Nanobody variants against a zinc-ribbon 15 domain-containing protein

The site on this zinc-ribbon 15 domain-containing protein posed a mixed chemical problem. It consisted mostly of strands, with backbone groups and glutamines lying among aromatic rings, aliphatic side chains and lysines. A binder had to cover the greasy surface while leaving the polar groups a partner or access to water.

Target sequence: MIFIGSIAQGQKDLGFIQTLICKKCGRYSSVSVFMVYTYFSFFFIPLFKWGKKYYAVSNCCQTTFSIPDEIGKAIARGEAVTLREDDLEIVGTSVSYAHCPDCGFLLSSEYTYCPKCGRKL

Starting nanobody: EVQLVESGGGVVQPGGSLRLSCAASGFLFILYMMSWVRQAPGKGPEWVSAINGIGGTTYYADSVKGRFTISRDNSKNTLYLQMNSLRPEDTALYYCAKDTGNEDEGGFDISSQGTLVTVSS

Here is the predicted structure of the unmutated complex.
């Protein structure tokens, strides 16, 4: 499908990984940092971009944290940064099923697939 | 597997209202901009509205601005479109769409059947 104009999103993995204790679930894990931005698209051609924000996603429970813009920019420049608990604010979690929507099997937050029926979570 | 299931369409009189819902699963919902796209009979697809991942910033096509309200509930992985003051020209098949997050791939992936909105007397 071809749209005359639309608003869309870009995401860029900044290649930053740090181990820490996840403040949501308490497990020793890591976070990966990425940048998200908004752009205007004309016939699928991106013309201009704005609204850069920086986020960390934990590998243990896929909790999303916001990062202060200055810290995110420093990470994007490749500076040596250590994220502290105060730098991370919980803004969301991944899809959260108590039971598999297909088969009803009780789920853990660590599963990427339902262990009973194989549905990707 | 990404799944998007729309609901809430139907037949309504001009000036009426409808609320569309889109249940999303299989991806980290809060990280992705979500959009509504519509396709009227015999016409190309039209981008209608978008909302960024944290649920803050909303965007609207001029044709619906002031009448439609996009929203999302990140705790329920659900996207909404409140359509007020409906007109016959709003008649279309409405799709919710997950942004790819990658401007090089571009666009939206429409992998659902949509929900039909018919505005007529």
């Amino acid at each position: 499908m071809i749209f005359i104009g639309s608003i869309a999103q870009g995401q860029k993995d900044l290649g930053f990984i740090q181990t820490l204790i996840c403040k949501k679930c308490g497990r020793y894990s890591s976070v990966s940092v990425f940048m998200v931005y908004t752009y205007f698209s004309f016939f699928f051609i991106p013309l201009f971009k704005w609204g850069k924000k920086y986020y960390a996603v934990s590998n243990c429970c896929q909790t999303t944290f916001s990062i202060p813009d200055e810290i995110g920019k420093a990470i994007a420049r490749g500076e040596a940064v250590t994220l502290r608990e105060d730098d991370l604010e919980i803004v969301g979690t991944s899809v959260s099923y108590a039971h598999c929507p297909d088969c009803g099997f009780l789920l853990s937050s660590e599963y990427t697939y339902c262990p009973k029926c194989g549905r990707k979570l | 597997e990404v799944q998007l299931v729309e609901s809430g369409g139907g037949v309504v009189q001009p000036g009426g209202s409808l609320r569309l819902s889109c249940a999303a699963s299989g991806f980290l919902f809060i990280l992705y901009m979500m959009s509504w796209v519509r396709q009227a009979p015999g016409k190309g697809p039209e981008w209608v509205s978008a909302i960024n991942g944290i649920g803050g910033t909303t965007y609207y096509a001029d044709s619906v601005k002031g009448r439609f309200t996009i929203s999302r509930d990140n705790s329920k992985n659900t996207l909404y479109l409140q359509m007020n003051s409906l007109r016959p020209e709003d008649t279309a098949l409405y799709y919710c769409a997950k942004d790819t997050g990658n401007e090089d791939e571009g666009g939206f992936d429409i992998s659902s059947q949509g929900t039909l909105v018919t505005v007529s007397s």

Residues are numbered sequentially along each chain, without an antibody numbering scheme. All structures and binding changes were computed, and none was measured in the lab. Each mutant was compared with the baseline, the best design up to that point.

Changing phenylalanine 108 to tyrosine weakened predicted binding. The binder's Phe108, late in CDR3, had rested on the target's Phe3, whereas tyrosine lay against Ala8 and hydrogen-bonded to the backbone of Ile7. The new bond apparently did not repay the loss of the aromatic pairing, and phenylalanine stayed.

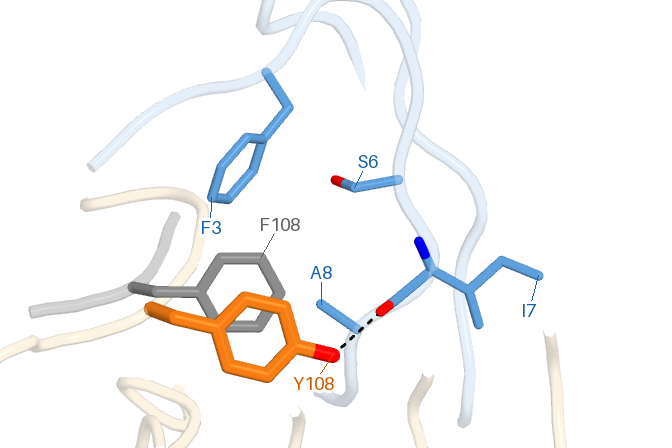
Phenylalanine 108 to tyrosine, with the old side chain in gray, the new one in orange, and target Phe3, Ser6, Ile7 and Ala8 in blue. Each close-up shows one of several predicted models, with close polar atoms joined by dashes; the text goes by what most predictions agree on, which may be fewer bonds.

With glycine 55 changed to glutamate, computed binding went up. This CDR2 glycine had no lasting contact with the target, while glutamate just reached the target's Lys53. Opposite charges attract even without close packing, which may explain the benefit of so light a contact. Glu55 entered the baseline.

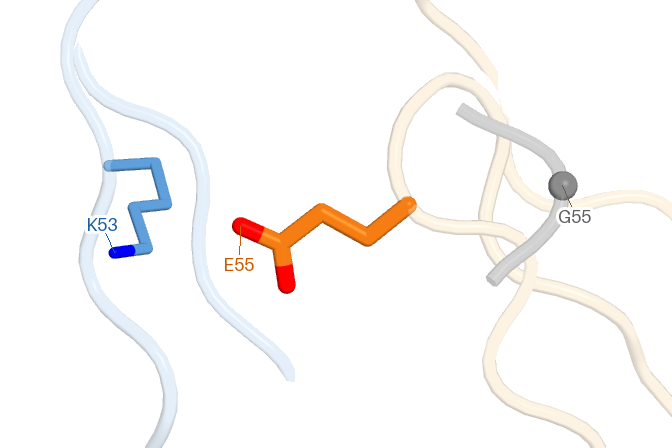
Glycine 55 to glutamate near target Lys53, with the old binder laid onto the new pose.

A mutant combining isoleucine 30 to leucine with glycine 101 to alanine underperformed in silico and was dropped. In CDR1, Ile30 had grazed the target's Thr64, Val91 and Gly92, and leucine settled against Thr64 and Gly92. In CDR3, alanine preserved the main-chain hydrogen bond with the target's Gln11 and added packing there. These contacts did not explain the loss, and neither change could be blamed individually.

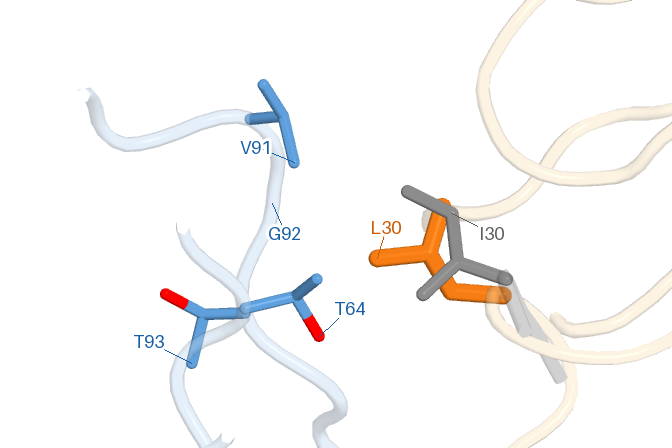
Isoleucine 30 to leucine, with target Thr64, Val91, Gly92 and Thr93.

The predicted effect of changing tyrosine 59 to isoleucine was strongly negative. Tyr59, just after CDR2, had covered the target's Ile7 and Trp50, and the mutant could not be placed reliably on the target. A shorter, branched side chain probably could not span that patch as the broad ring had. Tyrosine was retained.

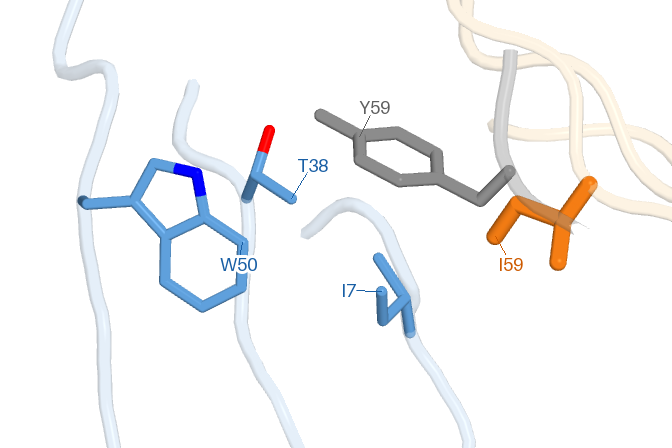
Tyrosine 59 to isoleucine, with target Ile7, Thr38 and Trp50.

Changing glycine 107 to valine left computed binding essentially unchanged. The CDR3 glycine had no regular partner, whereas valine met the target's Ala8, and the binder's neighbouring Phe108 gained contact with Ser6. The extra packing brought no evident advantage, so the baseline kept glycine.

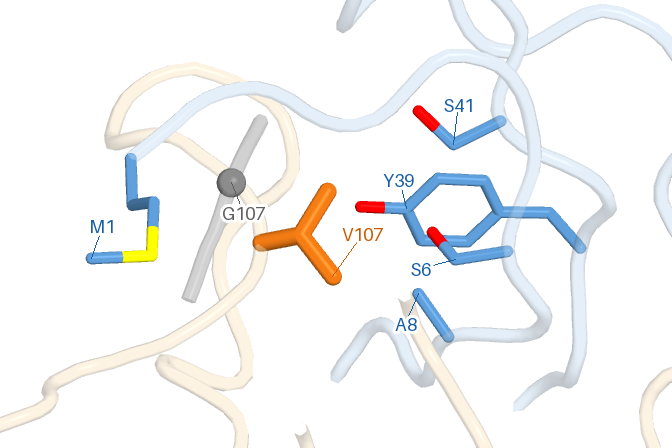
Glycine 107 to valine, with target Met1, Ser6, Ala8, Tyr39 and Ser41.

The modelled interface improved when isoleucine 54 was changed to valine. Both side chains at this CDR2 position sat against the target's Tyr55 and Val91. The difference appeared in CDR1, where the binder's Ile30 now packed against Thr64 and Val91, and its Leu31 against Tyr55. Trimming one carbon may have let the adjacent loop settle closer while preserving the hydrophobic contact. Val54 was carried forward.

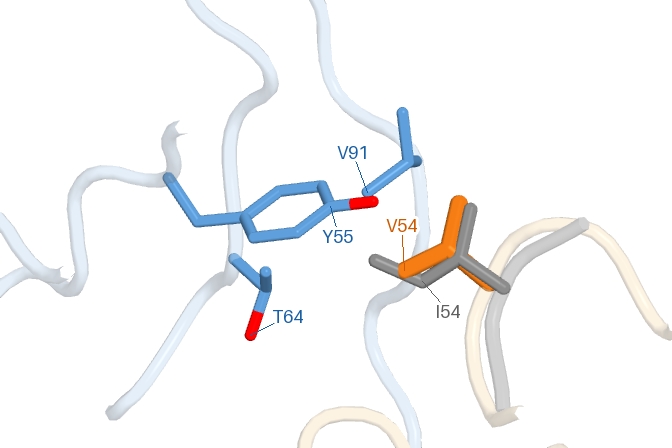
Isoleucine 54 to valine, with target Tyr55, Thr64 and Val91.

Changing methionine 33 to tryptophan together with aspartate 99 to leucine made predicted binding much weaker. The binder's Met33 had lain along the target's Ile7, Ala8 and Gln9, with a backbone hydrogen bond to Gln9. Asp99, at the start of CDR3, had touched Ala8 and Gln9 and bonded to the latter's backbone. No dependable arrangement emerged for the mutant, which was discarded. Tryptophan may have been too bulky, and a leucine side chain cannot accept a hydrogen bond, but the two effects were not separable.

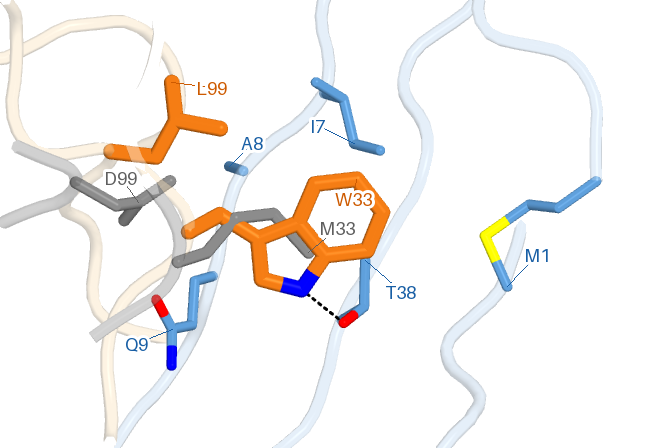
Methionine 33 to tryptophan and aspartate 99 to leucine, with target Met1, Ile7, Ala8, Gln9 and Thr38.

Computed binding went down on changing glycine 106 to isoleucine. Glycine had brushed the target's Tyr39, while isoleucine leaned on Phe44 instead. Although that pairing was chemically reasonable, a branched residue may have restricted the shape of CDR3. Glycine remained.

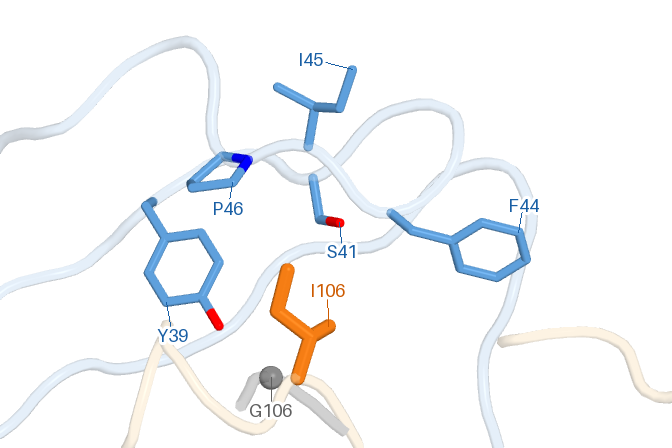
Glycine 106 to isoleucine, with target Tyr39, Ser41, Phe44, Ile45 and Pro46.

With alanine 50 changed to methionine, the modelled interface deteriorated sharply. Ala50, at the base of CDR2, had made only glancing contact with the target's Ile7, and the mutant's position on the target was uncertain. That light contact probably marked a tight space with little room for a long side chain. Alanine was kept.

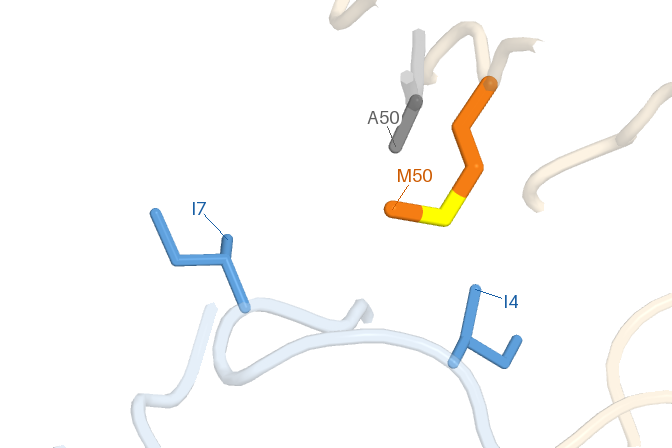
Alanine 50 to methionine, with target Ile4 and Ile7.

Pairing alanine 50 to threonine with glycine 101 to serine also had a large negative predicted effect. In the baseline, Ala50 had sat beside the target's Ile7 and Gly101 had bonded backbone to backbone with Gln11, but the mutant gave no trustworthy complex. Crowding at position 50 would agree with the methionine result, though serine could also have disturbed CDR3. Neither change was adopted.

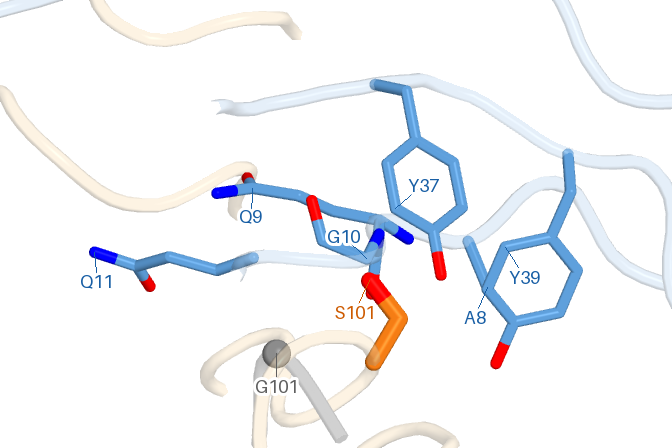
Glycine 101 to serine, with the mutant laid onto the earlier design's pose near target Ala8, Gln9, Gly10, Gln11, Tyr37 and Tyr39.

Shortening glutamate 103 to aspartate sent computed binding far down. From CDR3, Glu103 had formed a salt bridge with the target's Lys49, hydrogen-bonded to Tyr37, and packed against Tyr37, Tyr39 and Pro46. Aspartate held only the Tyr37 interactions. Elsewhere, the binder's Ile30 lost its packing on Thr64 and Val91, and its Tyr59 lost a hydrogen bond to Trp50. Since the charge was the same, reach was the likely problem, and glutamate stayed.

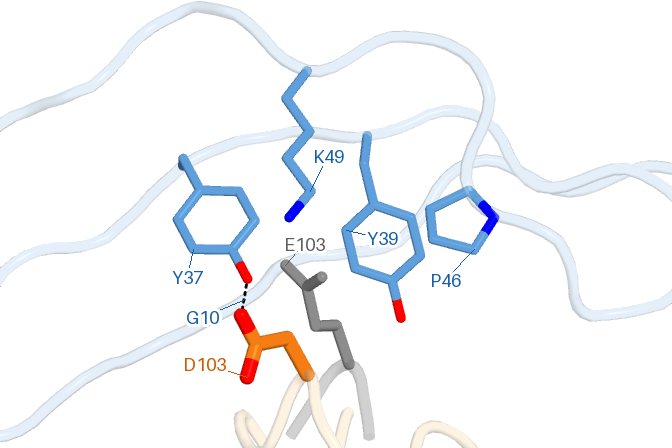
Glutamate 103 to aspartate, with target Gly10, Tyr37, Tyr39, Pro46 and Lys49.

The mutant changing methionine 33 to threonine badly underperformed in silico and was set aside. Methionine had stretched from the end of CDR1 across the target's Ile7, Ala8 and Gln9, whereas the threonine complex was too uncertain to interpret. The short, partly polar side chain presumably could not fill the same space.

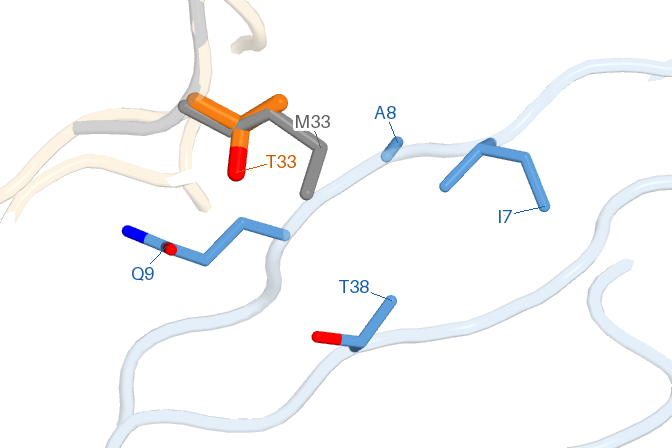
Methionine 33 to threonine, with target Ile7, Ala8, Gln9 and Thr38.

Changing methionine 33 to glutamate likewise gave far weaker predicted binding, with no reliable placement. Glutamate is closer to methionine in length, but burying a charge beside the target's Ile7 and Ala8 would probably be costly. Taken with the threonine result, this suggested that both shape and nonpolar character mattered. Met33 remained in the baseline.

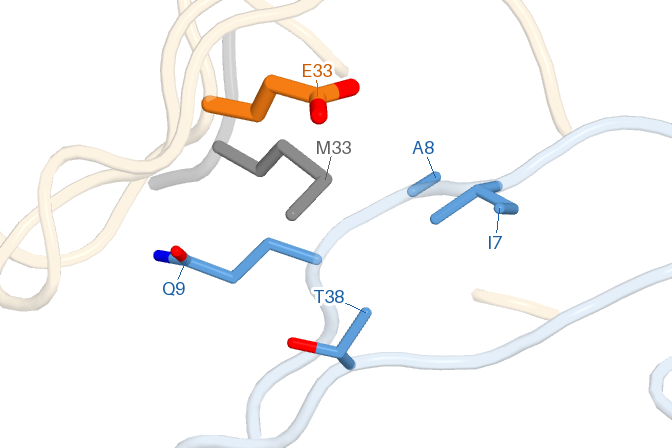
Methionine 33 to glutamate, with target Ile7, Ala8, Gln9 and Thr38.

For tyrosine 32 to arginine combined with glutamate 105 to aspartate, the predicted effect was positive. In CDR1, arginine replaced tyrosine's packing against the target's Gln11 with a hydrogen bond, an interaction suited to that polar residue. Position 105 in CDR3 made no persistent contact in either form. The binder's Asp99 gained a hydrogen bond to Gln9 and its Phe108 spread onto Ser6 and Ala8, while its Ile30 lost Thr64 and Val91 and its Met33 lost the backbone bond to Gln9. Arginine offered the more visible explanation, but neither change was tested alone. Both joined the baseline.

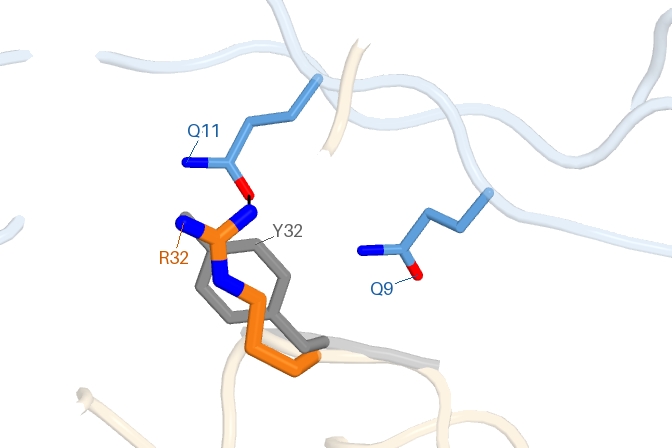
Tyrosine 32 to arginine, with target Gln9 and Gln11.

Returning glutamate 55 to glycine made the modelled interface deteriorate severely. In this baseline Glu55 formed a salt bridge with the target's Lys53, which glycine could not replace. The binder's Val54 also lost Tyr55, its Leu28 moved from Val57 to Thr64 and Gly92, and its Leu31 traded Thr64 for Phe34. The charge pair therefore seemed to help position both CDR1 and CDR2, and Glu55 was retained.

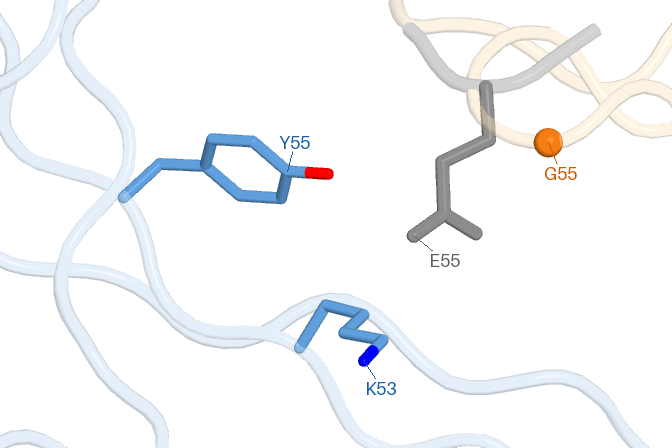
Glutamate 55 to glycine, with target Lys53 and Tyr55.

Changing glutamate 103 to tyrosine along with phenylalanine 108 to leucine lowered computed binding. Tyr103 still lay against the target's Tyr39 and Pro46 but lacked the bonds to Tyr37 and Lys49. Leu108 kept the target's Phe3 while giving up Ser6 and Ala8. The binder's Asp99 lost a hydrogen bond to Gln9, and its Leu28 and Asn77 picked up Val95 and Ser96, respectively. Either change could have caused the decline, and neither was kept.

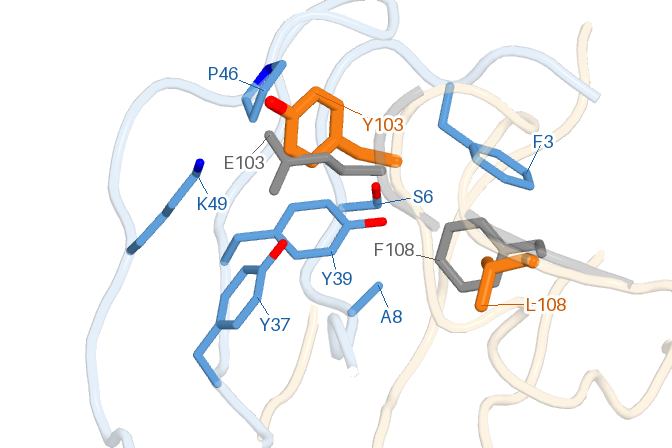
Glutamate 103 to tyrosine and phenylalanine 108 to leucine, with target Phe3, Ser6, Ala8, Tyr37, Tyr39, Pro46 and Lys49.

The best design carried tyrosine 32 to arginine, isoleucine 54 to valine, glycine 55 to glutamate and glutamate 105 to aspartate. Its complex was modelled with confidence, and its predicted binding was far stronger than that of the starting nanobody.

Final nanobody: EVQLVESGGGVVQPGGSLRLSCAASGFLFILRMMSWVRQAPGKGPEWVSAINGVEGTTYYADSVKGRFTISRDNSKNTLYLQMNSLRPEDTALYYCAKDTGNEDDGGFDISSQGTLVTVSS

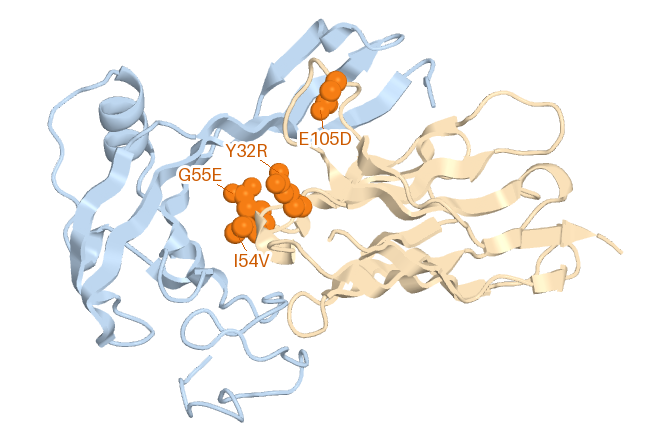
The whole final complex, with the target in pale blue, the binder in pale orange, and side chains that differ from the start as orange spheres.

Overall, the predictions favored a binder that fitted closely along the target strand from Ile7 to Gln11. On the binder, that meant a long, flexible, nonpolar Met33, a small Ala50, and an aromatic Tyr59 spanning the target's Ile7 and Trp50. Arg32, Asp99 and the backbone of Gly101 supplied hydrogen bonds to the strand, although none of those positions was varied alone. The binder's Phe108 covered the target's Phe3, together with the framework residues Val37, Pro45 and Trp47.

Around that core, the predictions favored glutamates at binder positions 55 and 103, reaching the target's Lys53 and Lys49, and a compact hydrophobic valine at 54. They argued against removing Glu55, shortening Glu103, enlarging Ala50, putting a short or charged residue at 33, losing the ring at 59, or adding a hydroxyl at 108. Extra hydrophobic bulk at the CDR3 glycines 106 and 107 brought no predicted benefit, even where it made new contacts.